User: The target is an HTH marR-type domain-containing protein from Bacillales: MLNTYIKECLYFTANRLSRVITKMAEDEFAASGLSPTYAYLLMAVYEKEGISQKELGEILHLQPSTVTRLVEKLAVKGLVYNRVEGRMSLIYTTDKGKALEKVIHECWMNLRSRYGAILGHAEGDELSLRLYEVSDQLENKD
The starting binder is a nanobody: QVQLVESGGGLVQPGRSLRLSCAASGYTFSEREYAWYRQAPGKQRELVASINHKDYPHYADSVKGRFTISRDNGKNTVYLQMNSLKPEDTAVYYCNVIGTSYWGQGTQVTVSS

A model of the two together, with the target as the first chain:
Amino acid sequence: MLNTYIKECLYFTANRLSRVITKMAEDEFAASGLSPTYAYLLMAVYEKEGISQKELGEILHLQPSTVTRLVEKLAVKGLVYNRVEGRMSLIYTTDKGKALEKVIHECWMNLRSRYGAILGHAEGDELSLRLYEVSDQLENKD
Amino acid sequence: QVQLVESGGGLVQPGRSLRLSCAASGYTFSEREYAWYRQAPGKQRELVASINHKDYPHYADSVKGRFTISRDNGKNTVYLQMNSLKPEDTAVYYCNVIGTSYWGQGTQVTVSS
């Protein structure tokens, strides 16, 4: 009976997986000096210098207030700066922030290698894509 | 849809070099990330090196300073230059498109006296 509730509902299984993966990510991203959340925000800026805070929220699936707080913390650390152009806040890396790009990518690869060695590398990638798709489906109900 | 063909493996003595090639077919070669993996007998497959769409490399600790990953977008080819080879480098080496199940068939590298 309890095994059914633990194993056969996305609420319990997804939250358990989230805690396990978060622990691994924190361990691997420690080399960057940033938590995984801040590292992912920088990764988005590396892909598009001048990305808006609105675009950051859309890409990272974060609320606007959360994006604002994260950007402010990165700016205090001297890693990003913003420019206001009209009504938009556009985010750029500083030289210090850009210098972290290779280390952050190494951390991301190390995380993927860690769980890929356990699950199988192809299987880990397929699961990641499926979870993204399921999250998108559940968020976009008619 | 994407095909990967590895080449350049062989039998070499310790301290020598080999250059592996991975020829990719597909019309988005320059936008993809590529990795070299290796698998020794009885061991799990492990990441050796990767190169992203911005040409940023990543290396396993065991090969840093000895191996170099690169790519040539004009030839749709990813390379692994392996210097100062050790017996521990003996494995089948596989090319992969990161984030996919597209794998090459592998090329054997044997480092032995």
Where do they meet?

Advisor: On a helical surface of the target comprising Y46, E47, much of the stretch from K98 to S113, H121 and D125. Numbering is sequential along each chain, not an antibody scheme. The structures are predictions, and every change in binding is a model's assessment of them, not a measurement. Each mutant is made from the baseline, the best nanobody so far.

User: What happens with E33I and K54T together?

Advisor: The binder's E33, in CDR1, hydrogen-bonds to the target's H105. K54, in CDR2, hydrogen-bonds to the target's Y46 backbone and forms salt bridges with E47 and E101, though it lies near the like-charged K98. Predicted affinity decreases, and the mutant has no reliable pose. Losing the salt bridges is a plausible cause, but either mutation could contribute.

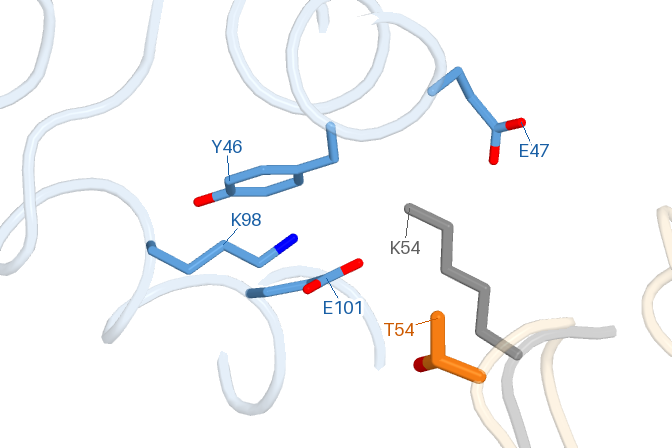
K54T beside the target's Y46, E47, K98 and E101, with the old side chain gray, the new one orange and target residues blue. Each close-up shows one of several predicted models, with close polar atoms joined by dashes; the text follows the consensus of the predictions, so the two can differ.

User: And T100L, in CDR3?

Advisor: T100 only grazes the target's D125. The mutant scores level with the baseline and is not kept. Leucine makes no lasting contact, so its extra hydrophobic surface seems to go unused.

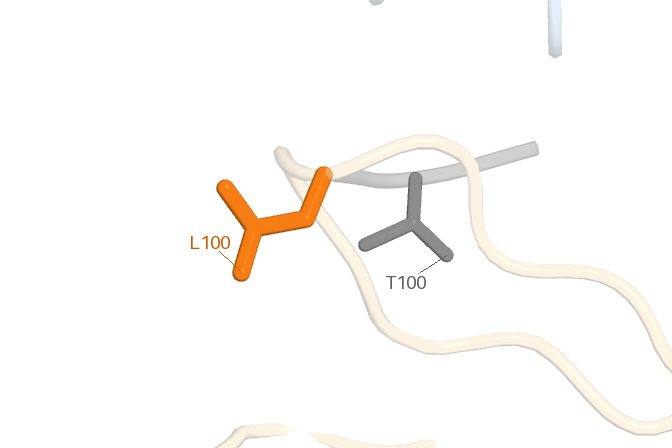
T100L, with no target residue near enough to draw.

User: What about Y56T?

Advisor: Y56, in CDR2, lies against the target's E101 and K102 and hydrogen-bonds to E101. The result is a predicted loss, with no dependable placement of the binder. Threonine retains a hydroxyl but is probably too short to cover the surface that the ring does.

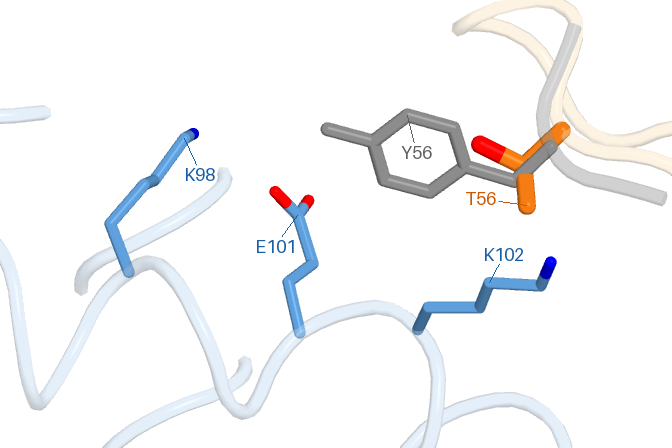
Y56T with the target's K98, E101 and K102.

User: Suppose S50Y is combined with N52G.

Advisor: Both are in CDR2, where S50 brushes the target's M109 and N52 rests on H105. This mutant scores below the baseline, and its pose is uncertain. Tyrosine may crowd the interface, or glycine may remove support and loosen the loop; the pair cannot tell us which.

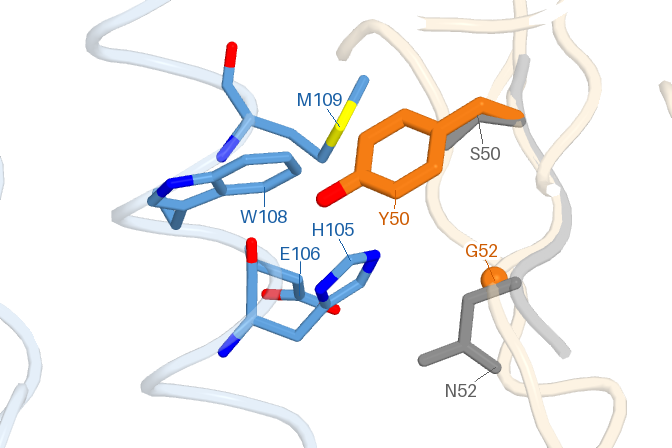
S50Y and N52G laid onto the baseline's pose, with the target's H105, E106, W108 and M109.

User: How does K54D with S101N fare?

Advisor: K54 pairs with the target's E47 and E101, while the binder's S101, in CDR3, has only a glancing contact with E126. Predicted affinity falls, and no convincing pose emerges. Aspartate would put a negative charge beside those glutamates, a likely penalty, although S101N is not assessed separately.

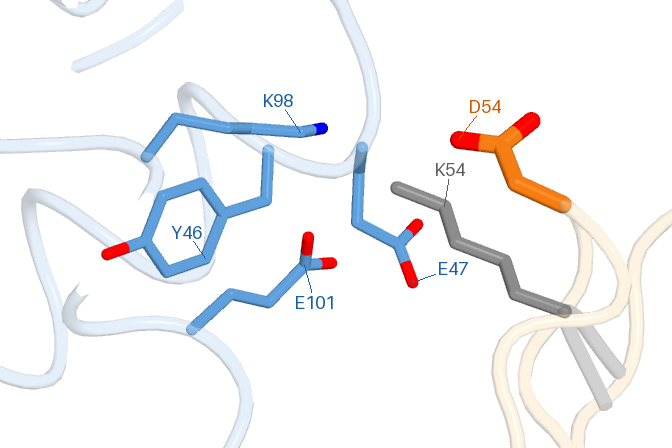
K54D with the target's Y46, E47, K98 and E101.

User: And Y56F together with I98F?

Advisor: Y56 offers its ring and hydroxyl to the target around E101, and the binder's I98, in CDR3, sits against M109. The pair brings a predicted loss and cannot be placed with confidence. One mutation removes a hydrogen bond and the other adds bulk, so this mutant alone leaves the cause open.

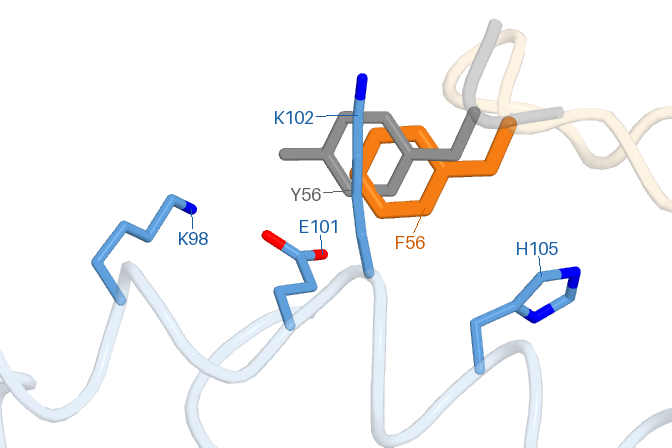
Y56F with the target's K98, E101, K102 and H105.

User: What does K54E do by itself?

Advisor: The lysine it replaces reaches the target's Y46 backbone, E47 and E101, with K98 nearby. The mutant scores below the baseline and lacks a trustworthy pose. Here the loss belongs to position 54 alone. Attraction to the target's glutamates presumably turns into repulsion, outweighing any benefit from a negative charge near K98.

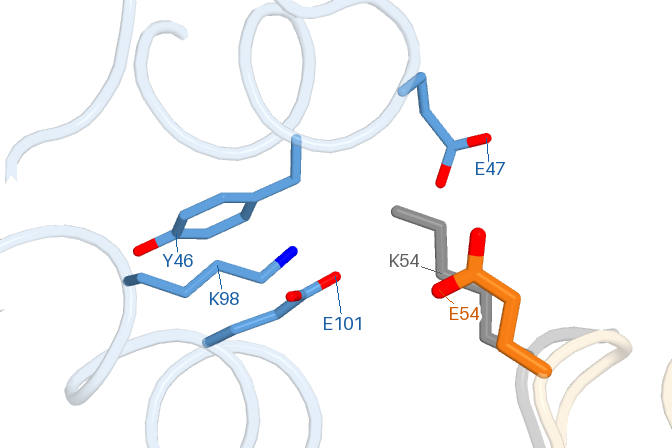
K54E laid onto the baseline's pose, with the target's Y46, E47, K98 and E101.

User: And Y56F by itself?

Advisor: Y56 packs against the target's E101 and K102, its hydroxyl bonded to E101. Predicted affinity increases, and this mutant becomes the baseline. Phenylalanine gives up the hydrogen bond but keeps the packing and extends it to H105. The ring seems to be what matters, perhaps settling better without a hydroxyl to satisfy. This also points to I98F as the liability in the earlier pair.

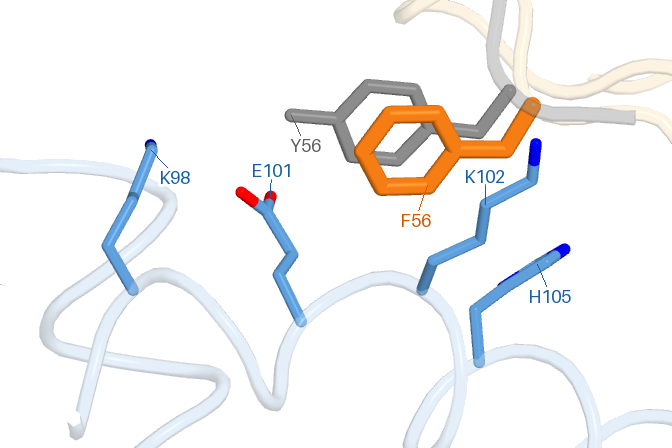
Y56F among the target's K98, E101, K102 and H105.

User: What if F56Y comes with P57T?

Advisor: F56 now contacts the target's E101, K102 and H105, and its CDR2 neighbor P57 just skims E106. Predicted affinity is essentially unchanged, so the baseline stays. Tyrosine regains the E101 hydrogen bond and loses H105, while threonine lightly touches K102 and E106. P57T might offset the return to tyrosine, but those faint contacts do not establish that.

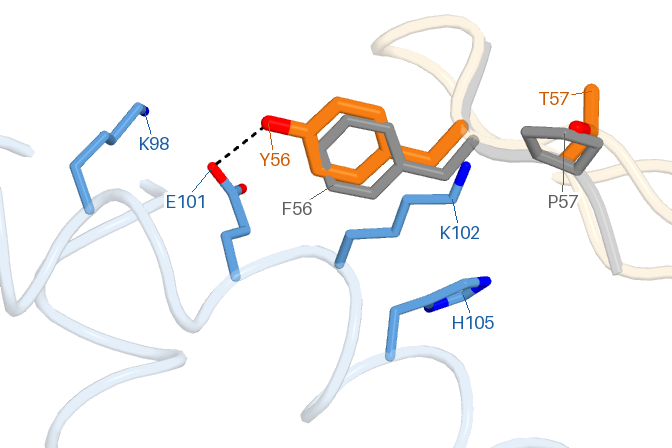
F56Y and P57T, with the target's K98, E101, K102 and H105.

User: What about S50I?

Advisor: The small S50 makes only slight contact with the target's M109. There is a large predicted loss, and no reliable pose. A hydrophobic partner for methionine sounds reasonable, but there may be no room for a branched side chain. Crowding would also fit the mutant containing S50Y.

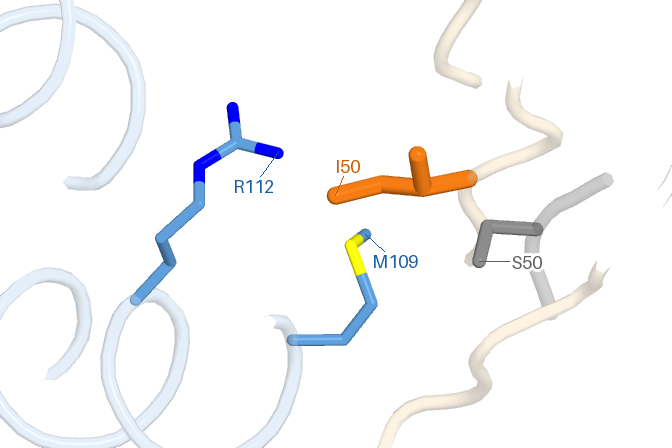
S50I with the target's M109 and R112.

User: How about K54Q with I98E?

Advisor: In this baseline, K54 bonds to the target's Y46 backbone and forms a salt bridge with E101, while I98 leans on M109. The mutant scores far below the baseline, with its placement unresolved. Glutamine cannot form the salt bridge, and glutamate brings charge to a hydrophobic contact. Either or both could be responsible.

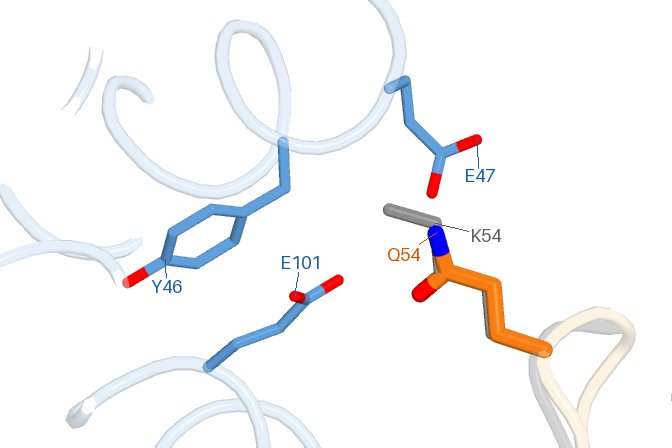
K54Q laid onto the baseline's pose, with the target's Y46, E47 and E101.

User: And E33F with I98L?

Advisor: E33 has its hydrogen bond to the target's H105, and I98 packs against M109. Together the mutations give a predicted gain and join Y56F in the baseline. F33 trades the hydrogen bond for packing on W108, while L98 reaches W108 and R112 as well as M109. Better coverage of the hydrophobic patch around the tryptophan probably helps, though neither mutation can claim the credit alone.

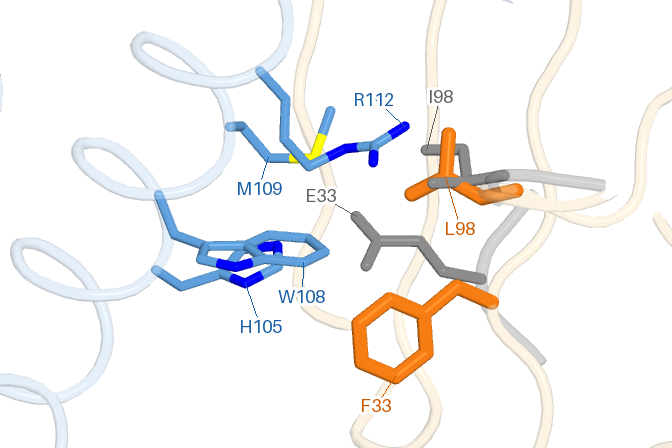
I98L and E33F, with the target's H105, W108, M109 and R112.

User: What does L98F do from there?

Advisor: L98 nestles against the target's W108, M109 and R112. Predicted affinity decreases, so leucine stays. Phenylalanine touches the same residues, but elsewhere the binder's framework residue Y37 loses its packing on the target's H121. The larger ring may shift the binder, consistent with the earlier loss involving I98F.

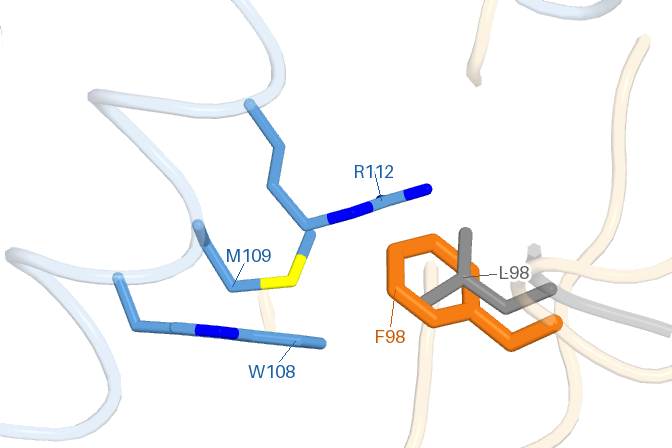
L98F with the target's W108, M109 and R112.

User: What about H58W, in CDR2?

Advisor: H58 currently hydrogen-bonds to the target's E106 and packs against E106 and M109. This mutant scores far above the baseline and replaces it. Tryptophan keeps that packing, extends to S113 and hydrogen-bonds to N110 instead of E106. Its broad indole ring likely suits this stretch of helix because it covers more surface while still offering a hydrogen-bond donor.

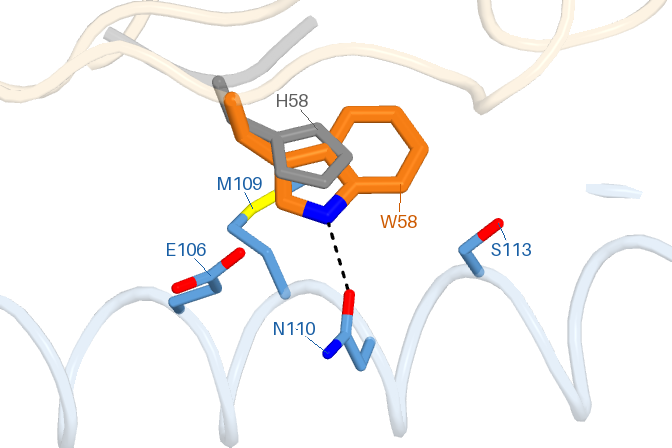
H58W with the target's E106, M109, N110 and S113.

User: And P57A next door?

Advisor: P57 has no persistent contact with the target in this baseline. Predicted affinity holds about steady, and the mutation is not carried forward. Alanine makes no stable contact either, and the loop apparently does not depend on proline's rigidity.

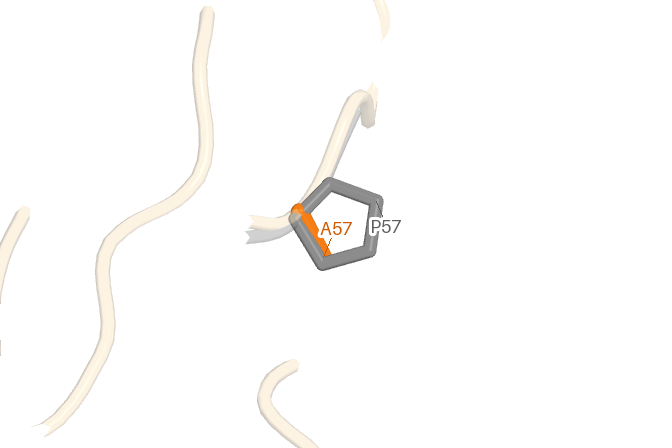
P57A, with no target residue within drawing range.

User: How does G99R fare?

Advisor: G99, in CDR3, is only marginally in touch with the target's R112 and D125. The outcome is a predicted loss. Yet arginine packs against W108, R112 and D125, and its backbone hydrogen-bonds to D125, so the added contacts do not explain the result. Positive charge near R112, or the loss of glycine's flexibility, may cost more than they provide.

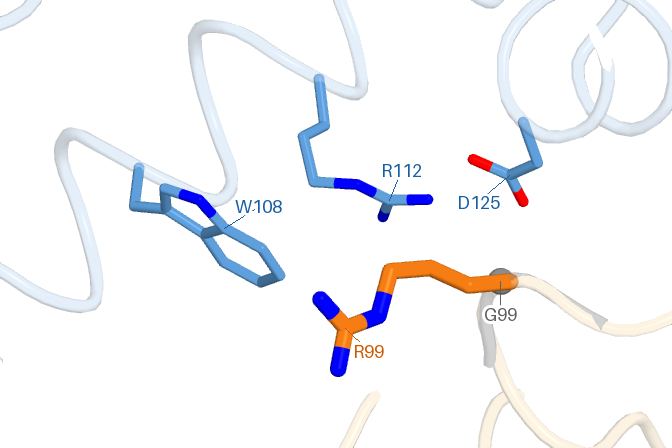
G99R with the target's W108, R112 and D125.

User: What happens with L98H?

Advisor: L98 supplies nonpolar packing to the target's W108, M109 and R112. The mutant scores below the baseline. Histidine stays against W108 and R112 and adds a hydrogen bond to R112, but loses M109. A polar ring seems a poorer match for this patch than a flexible aliphatic side chain.

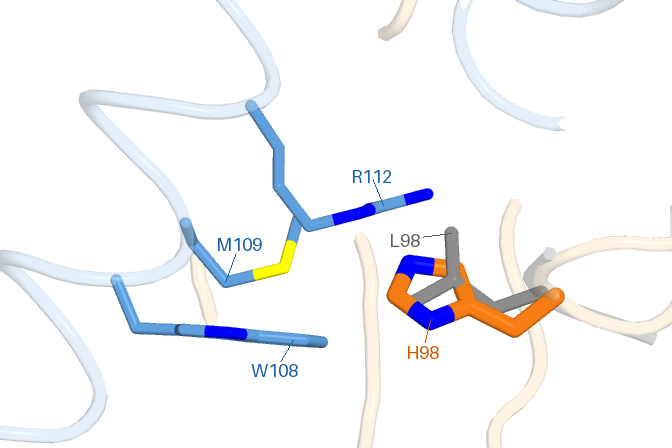
L98H with the target's W108, M109 and R112.

User: And E31D, in CDR1?

Advisor: E31 does not consistently reach the target. Predicted affinity hardly moves, and the baseline stands. Aspartate also stays out of steady contact, as one might expect from a shorter side chain with the same charge.

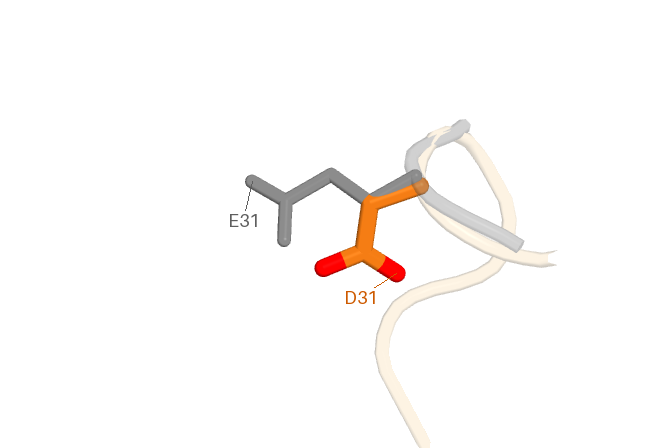
E31D, with no target residue close enough to show.

User: Which design is best overall?

Advisor: The nanobody carrying E33F, Y56F, H58W and I98L: QVQLVESGGGLVQPGRSLRLSCAASGYTFSERFYAWYRQAPGKQRELVASINHKDFPWYADSVKGRFTISRDNGKNTVYLQMNSLKPEDTAVYYCNVLGTSYWGQGTQVTVSS
Its predicted affinity is far above that of the start, though the modelled interface is only moderately confident.

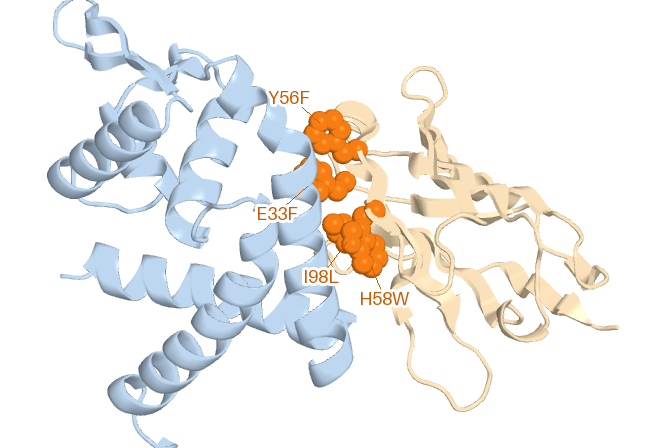
The whole final complex, with the target pale blue, the binder pale orange and side chains that differ from the start as orange spheres.

User: So what does this target want from a binder?

Advisor: The predictions favor hydrophobic and aromatic packing along the target's helix from E101 to S113, with a positive charge beside it. Tryptophan at binder position 58, spanning E106, M109, N110 and S113, gives the largest predicted gain. Position 56 wants an aromatic ring against E101, K102 and H105, with phenylalanine ahead of tyrosine when changed alone. F33 and L98, introduced together, cover W108, and the leucine also meets M109 and R112.

K54 supplies the charge, facing the target's E47 and E101, and every mutant that replaces it scores lower. The binder's H53, N52 and Y37 complete the interface at E47, H105 and H121 respectively, though none is varied alone.

The predictions argue against an acid at binder position 54, bulk at 50, threonine at 56, phenylalanine or histidine at 98 and arginine at 99. The mutations tried at 31, 57 and 100, which have little target contact, make little difference. Overall, they favor side chains that fit the available surface over ones that merely add contacts or hydrogen bonds.